# Side-chain substitutions in a minibinder against a Bacillales kinase-domain protein

A helical surface that mixes leucines and aromatic rings with charged side chains poses a double problem: a binder must cover the nonpolar groups without leaving buried charges unpaired. The target here, a phosphoribulokinase/uridine kinase domain-containing protein from Bacillales, presented such a site.

Target sequence: MELLRADIHREYVRREPDRPFLVAIDGLSGAGKTTMVEQLRGIATNEVVLHIDDFIVERHRRYATGQSEAMEYYALQWDVELLVETLFKPLREGQTNLMLPYYERDQDAVNMRTIEIAPNTLVLIEGIFLLRDEWRPYFDYIVYLDCPREVRYERVLNRDTYIGDLSERLAKYERRYWPGEAHYIKTINPQAQADQIVPSS

Starting binder sequence: QDDGGFDPEFLMMLIIIALRRQSNNSARIQQPEQQMQEVLASDDDPEEIRDRIMRILRQYERDQARERRRRRDDDDN

Structure prediction before any mutation:
């Protein structure tokens, strides 16, 4: 942990001075990304944490689309190009006011909200599937949290009880989330893209 | 490796761990655990074994839901 924090700080100090420094905290569901983000706080005086799951689309765009549920999760859960235009390009260009498409679960709606990000900001983006080809070039530093599937699967099954009974959760993970994760690993190979691979258990 | 979510032994392991975390009384899961072990020992193909394990789990869940309703009805008297 100390070596990772020091490495990020060194690269942050060397950053382009007119735009924020963007760090990816990538990992599959249940890998411990929230804990990692908490451990990475305090590297810079001005920090912003963004959670990619705050930017999913309305349910009708990601369920019952006619595609496999794995591809609904991997390819359709986020408006990939909208996030390039509203988040990644503006950060690279040094824009200080970003209008982001926040998803509101209670309303099943996307509402645009403005956030301010100064050029001296260390931006931590945590989430799944961050290293897709459309987003990867925008990250200045990439951390991949490598957690064994046995640990991750146990965590998500115990965490997501709001979905339903255990059989309902297992069925949904097996047809949707775990095959979507397998697709990401096979096609992107995020370990090969990372500046640091951090083991988690 | 990552296709292992369909391995019947791995599936049973996940189910038993999750059921033990949900239950304060491990005796309640002994019957479904034994039934799943018997299915794993069969000569059926892995997909059929998985389906039978999931049917055992769903039956357990239905039985637990009926028991909880009966307890609430008794408490409301």
């Amino acid at each position: 942990m100390e070596l990772l924090r020091a490495d990020i700080h060194r690269e942050y100090v060397r950053r382009e001075p007119d735009r924020p420094f963007l760090v990816a905290i990538d990992g599959l569901s249940g890998a411990g990304k929230t804990t990692m983000v908490e451990q990475l706080r305090g590297i810079a005086t001005n920090e912003v944490v963004l959670h990619i799951d705050d930017f999913i689309v309305e349910r009708h765009r990601r369920y019952a689309t006619g595609q496999s549920e794995a591809m609904e999760y991997y390819a359709l859960q986020w408006d990939v190009e909208l996030l390039v235009e509203t988040l990644f390009k503006p950060l690279r260009e040094g824009q200080t006011n970003l209008m982001l498409p926040y998803y509101e679960r209670d309303q099943d709606a996307v509402n645009m909200r403005t956030i301010e990000i100064a050029p001296n900001t260390l931006v931590l983006i945590e989430g799944i599937f961050l290293l897709r080809d459309e987003w990867r070039p925008y990250f200045d530093y990439i951390v991949y949290l490598d957690c064994p599937r046995e640990v991750r699967y146990e965590r998500v099954l115990n965490r997501d009880t709001y979905i339903g009974d255990l059989s309902e959760r297992l069925a949904k993970y097996e047809r949707r989330y775990w095959p979507g994760e397998a697709h990401y690993i096979k096609t992107i190979n995020p370990q090969a893209q990372a500046d640091q691979i951090v083991p988690s258990s | 490796q990552d296709d292992g979510g369909f391995d019947p032994e791995f599936l049973m392991m996940l189910i038993i761990i999750a059921l033990r975390r949900q239950s304060n009384n491990s005796a309640r899961i002994q019957q479904p655990e034994q039934q799943m072990q018997e299915v794993l020992a069969s000569d059926d193909d892995p997909e059929e074994i998985r389906d039978r394990i999931m049917r055992i789990l769903r039956q357990y869940e239905r039985d637990q839901a009926r028991e909880r309703r009966r307890r609430r009805d008794d408490d409301d008297n």

All structures were predicted, and every binding outcome was inferred from them rather than measured. Each variant was compared with the template, the best design up to that point. Residues numbered up to 77 belong to the binder, and all higher numbers to the target.

## Helices 1 and 3 and the N-terminal loop

Variant 1, aspartate 2 to lysine with leucine 14 to phenylalanine, scored below the template. In binder helix 1, Leu14 had rested against the target's Tyr153 and Leu157, whereas Phe14 kept Tyr153 but exchanged Leu157 for Leu170 and Trp178. Loop position 2 only grazed the target in either form. The ring may have fitted less well than leucine, although neither substitution was tested alone.

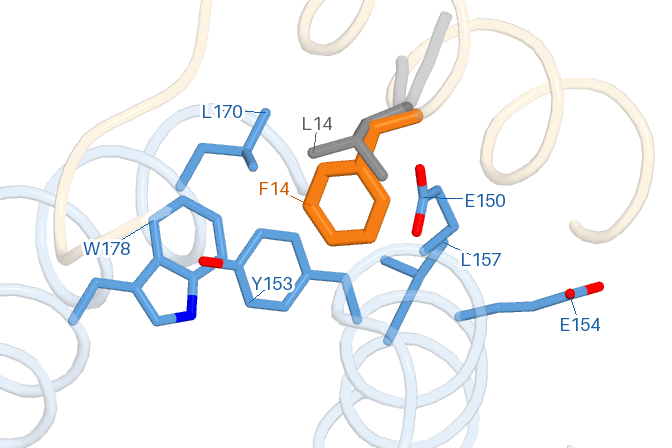
Leucine 14 (gray) to phenylalanine (orange), with target residues in blue, including Tyr153, Leu157, Leu170 and Trp178. In every panel, a dashed line is a polar contact in that particular model; the text follows the consensus of the predictions, so the two can differ.

Variant 2 combined glycine 4 to glutamine with glutamate 61 to threonine, and predicted affinity fell sharply. Glu61, in helix 3, had hydrogen-bonded to the target's Ser167 and to the backbone of Leu166 and Ser167. Thr61 retained only contact with Asp165, while Gln4 in the loop brushed Arg149. Threonine was probably too short to maintain those bonds, though Gln4 may also have contributed.

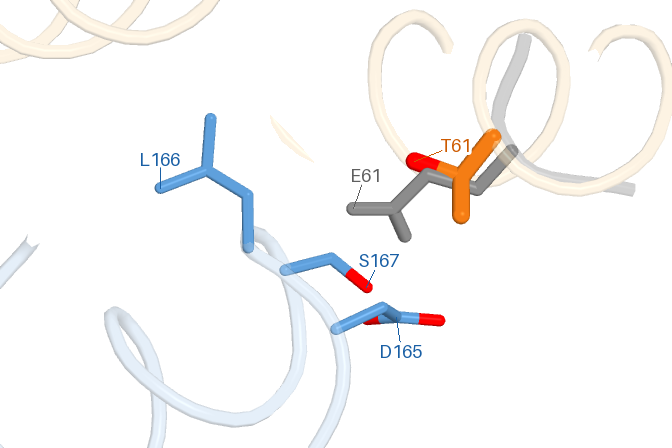
Glutamate 61 to threonine, beside target Asp165, Leu166 and Ser167.

Phenylalanine 10 to leucine, variant 3, left computed binding about the same and was not kept. Both side chains lay against the target's Arg149, Glu150 and Tyr153, and Leu14 added a contact with Glu154. This helix 1 position apparently did not require a ring.

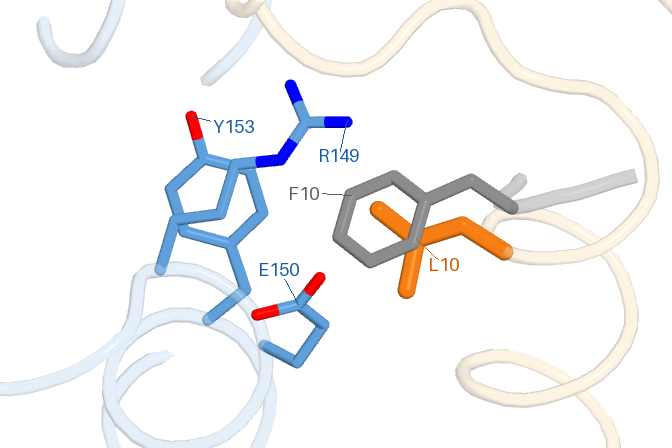
Phenylalanine 10 to leucine, with target Arg149, Glu150 and Tyr153.

In variant 4, phenylalanine 6 to arginine, arginine 21 to glutamine and leucine 57 to isoleucine had a strongly negative predicted effect. Previously, Phe6 in the loop had skimmed the target's Glu174, Arg21 in helix 1 had formed a salt bridge with Glu154, and Leu57 in helix 3 had covered Leu166 and Ser167. The altered binder could not be placed reliably, so the contacts did not reveal which change mattered.

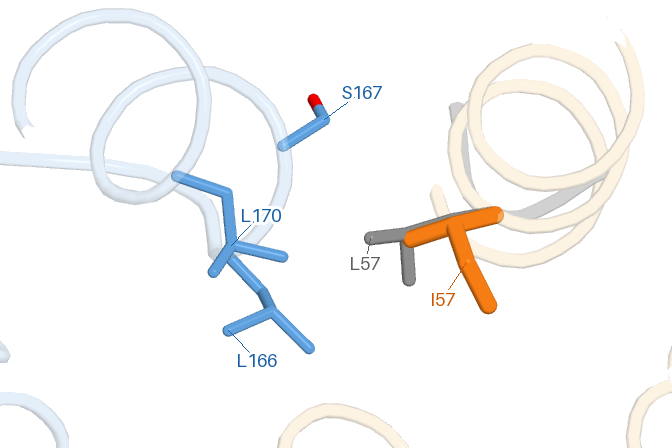
Leucine 57 to isoleucine, with target Leu166, Ser167 and Leu170.

With alanine 18 to valine, variant 5, predicted affinity rose. Ala18 in helix 1 had reached only the target's Leu166, whereas Val18 also met Leu157 and Asn158. The added methyl groups probably filled spare room at the interface. This variant became the template.

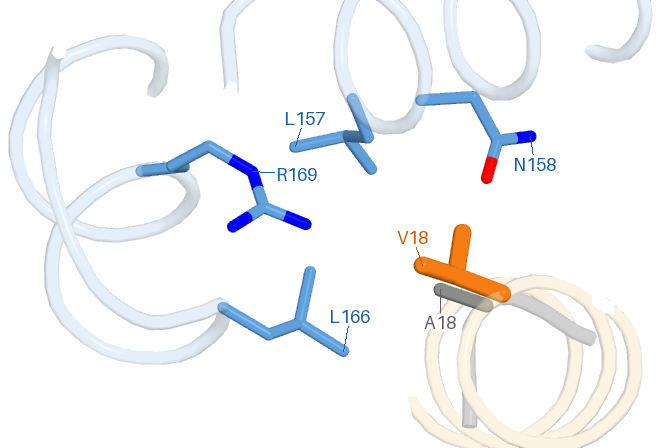
Alanine 18 to valine, among target Leu157, Asn158, Leu166 and Arg169.

## The contact face of helix 3

Variant 6, arginine 50 to tyrosine with glutamate 61 to arginine, scored far below the template. Arg50 had paired with the target's Glu174, and Glu61 had bonded to Leu166 and Ser167. No dependable binding geometry emerged for the variant. Arginine might seem a match for the acidic Asp165 nearby, but its side chain cannot accept hydrogen bonds from backbone amides. Either lost interaction could have mattered.

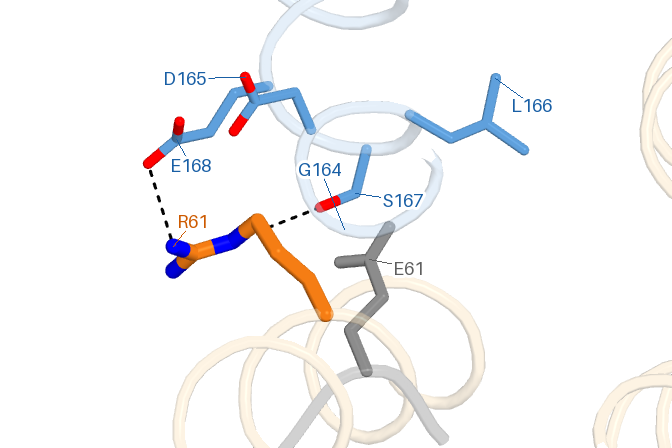
Glutamate 61 to arginine, beside the target segment from Gly164 to Glu168.

Glutamate 61 to aspartate with arginine 72 to alanine, variant 7, was predicted to weaken binding. The shorter Asp61 kept the hydrogen bonds to the target's Ser167 but lost the one to Leu166. Position 72 had no persistent contact before or after. Elsewhere, Val18 met Glu154 and Arg68 formed a salt bridge with Asp165, so the contacts gave no clear cause for the decline.

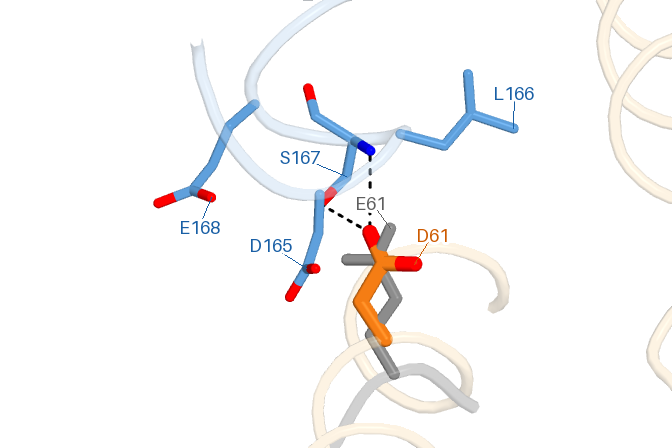
Glutamate 61 to aspartate, with target Asp165, Leu166, Ser167 and Glu168.

Variant 8 paired leucine 14 to valine with leucine 57 to tyrosine, and computed binding went down steeply. Leu14 had sat against the target's Tyr153, Glu154 and Leu157, and Leu57 against Leu166 and Ser167. The new complex was too uncertain to interpret, but valine may have left a gap, or tyrosine may have crowded its neighbors.

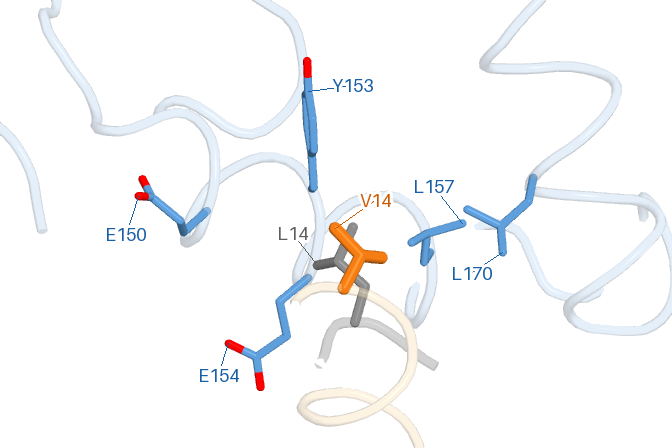
Leucine 14 to valine, with target residues including Tyr153, Glu154 and Leu157.

## Helix 1 and the preceding loop

Isoleucine 17 to leucine, variant 9, scored level with the template and was not adopted. Both isomers touched the target's Glu154, suggesting that the position of the branch mattered little here.

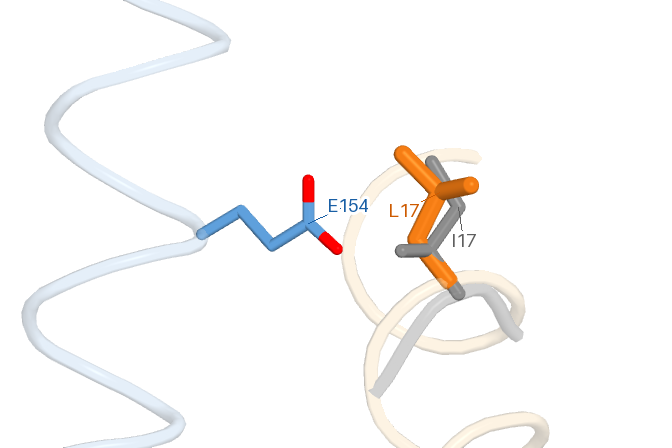
Isoleucine 17 to leucine, beside target Glu154.

For variant 10, leucine 11 to phenylalanine, the predicted effect was neutral, and the template stood. Phe11 preserved contact with the target's Leu170 and extended to Glu174, while the binder's Phe6 lost its contact with Glu174. The gain and loss may have offset each other.

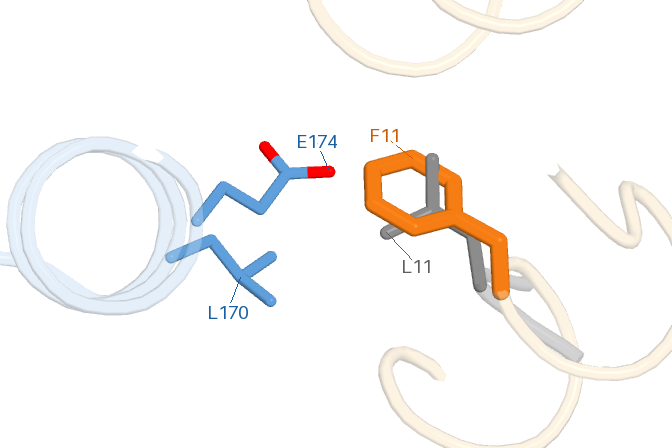
Leucine 11 to phenylalanine, with target Leu170 and Glu174.

Variant 11 carried phenylalanine 6 to proline, aspartate 7 to glutamate and phenylalanine 10 to leucine, and it scored above the template. Pro6 met the target's Tyr153, Glu174 and Trp178, as Phe6 had in the template. Glu7 formed a salt bridge with Arg149, where the shorter Asp7 had lacked a stable partner. Leu10 kept only Glu150, and Val18 lost Leu157. The new ion pair or a loop stiffened by proline could explain the gain, but neither was isolated. All three substitutions were carried forward.

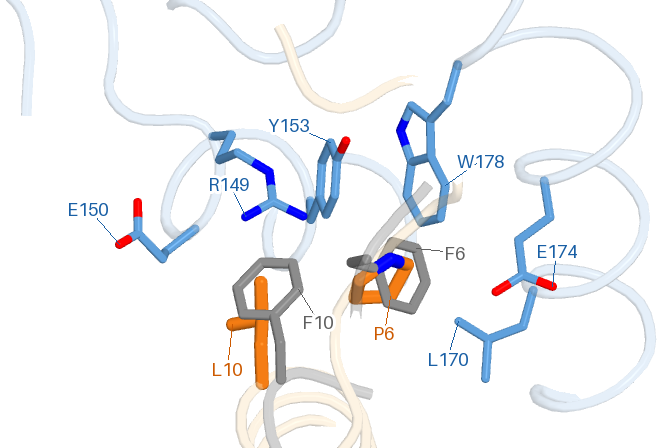
Phenylalanine 6 to proline and phenylalanine 10 to leucine, with target residues including Arg149, Glu150, Tyr153, Glu174 and Trp178.

Leucine 11 to serine, variant 12, was predicted to weaken binding greatly. Ser11 gave up packing against the target's Leu170 for a hydrogen bond to Glu174. Pro6 also lost Glu174, while Val18 regained Asn158. Since phenylalanine had been tolerated, position 11 seemed to need nonpolar bulk over Leu170, which a hydrogen bond could not replace.

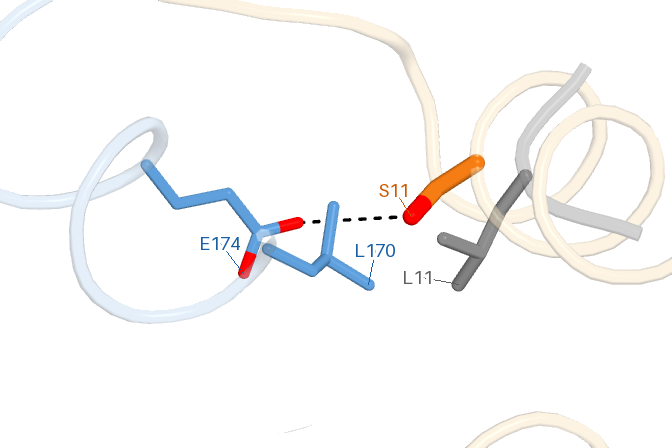
Leucine 11 to serine, with target Leu170 and Glu174.

In variant 13, glycine 5 to leucine with glutamine 22 to glutamate, computed binding went up. Leu5 kept a backbone hydrogen bond to the target's Arg149 and added packing against Glu174, while Gly4 gained a backbone hydrogen bond to Tyr153. In helix 1, Glu22 turned a hydrogen bond with Arg169 into a salt bridge. Better loop packing and charge pairing were both plausible contributors, and this variant became the template.

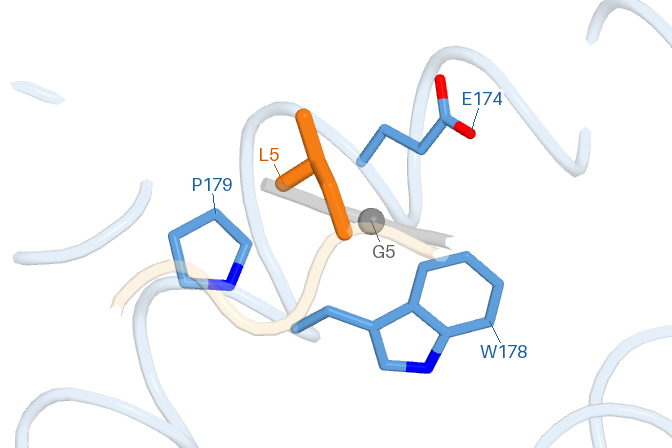
Glycine 5 to leucine, near target Glu174, Trp178 and Pro179.

## The polar rim and its surroundings

Variant 14, glutamate 61 to aspartate alone, left predicted affinity essentially unchanged and was not retained. Asp61 again lost the bond to the target's Leu166 but held those to Ser167, so a shorter carboxylate apparently sufficed. The decline in variant 7 may therefore have reflected Ala72 or the different template.

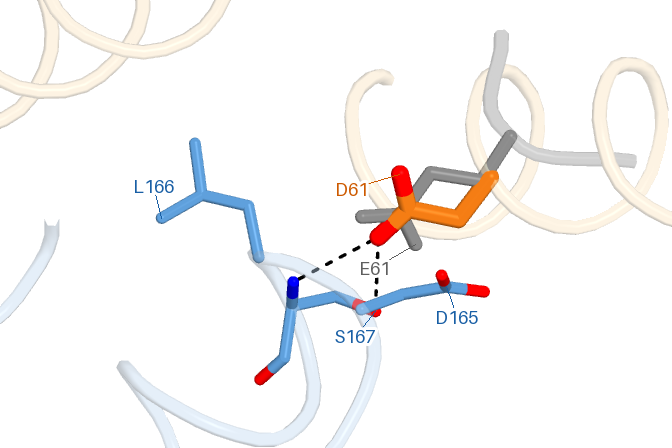
Glutamate 61 to aspartate, beside target Asp165, Leu166 and Ser167.

Arginine 21 to lysine with glutamate 38 to alanine, variant 15, scored about the same as the template and was set aside. Arg21, by then no longer paired with the target's Glu154, had leaned on Asn158, which Lys21 only grazed. Position 38 in helix 2 made no lasting target contact in either form. Neither original side chain appeared critical in this template.

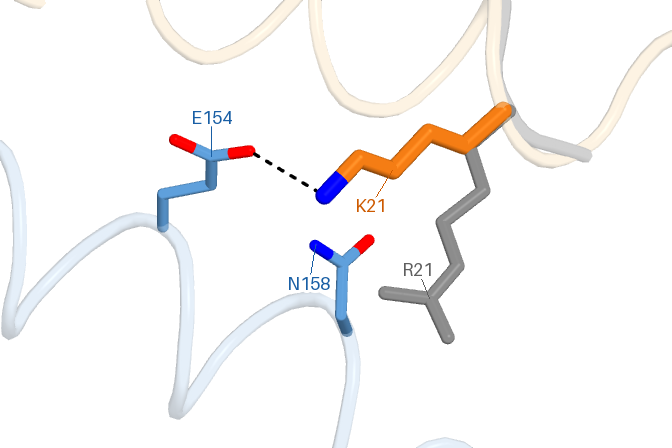
Arginine 21 to lysine, with target Glu154 and Asn158.

Variant 16, tyrosine 60 to histidine, had no appreciable predicted effect, and Tyr60 stayed. Consistent with this, neither ring at this helix 3 position engaged the target persistently.

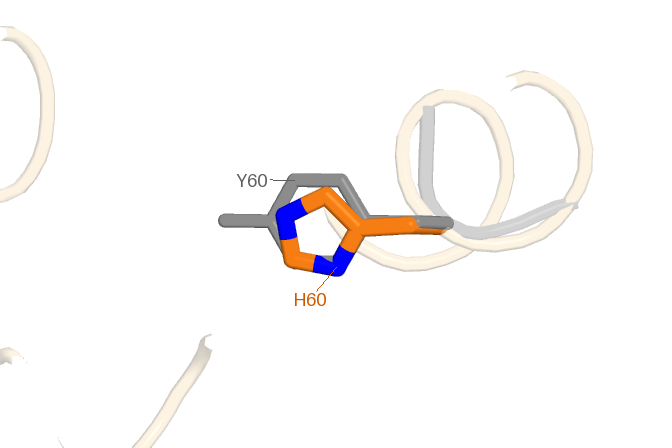
Tyrosine 60 to histidine, with no target residue near enough to be drawn.

## The whole interface

The best design overall was variant 13, which scored far above the starting binder and had a confidently predicted interface. It differed from the start at Leu5, Pro6, Glu7, Leu10, Val18 and Glu22.

Final binder sequence: QDDGLPEPELLMMLIIIVLRRESNNSARIQQPEQQMQEVLASDDDPEEIRDRIMRILRQYERDQARERRRRRDDDDN

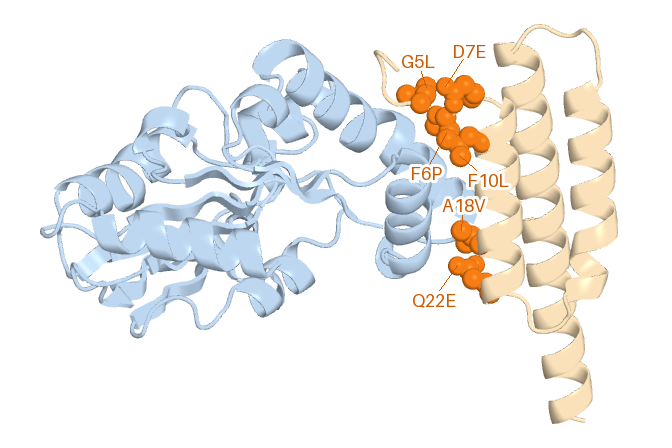
The final complex, with the target in pale blue, the binder in pale orange and the side chains that differ from the start as orange spheres.

The predictions favored a nonpolar core in which the binder's Leu11, Leu14, Ile15, Val18, Leu19, Met54 and Leu57 covered the target's Tyr153, Leu157, Leu166 and Leu170. Single substitutions supported a large hydrophobic residue at position 11 and valine over alanine at 18, while positions 10 and 17 accepted other nonpolar shapes.

Around that core, the predictions favored glutamate or aspartate at binder position 61, hydrogen-bonded to the target's Ser167 despite the like charge of Asp165. Glutamates at 7 and 22, facing Arg149 and Arg169, and Leu5 and Pro6, against Glu174 and Trp178, were favored as parts of combined substitutions. The clearest thing to avoid was a small polar residue at 11. Resizing Leu14, replacing Leu57 and removing the carboxylate at 61 also accompanied weaker predicted binding, although always alongside other changes.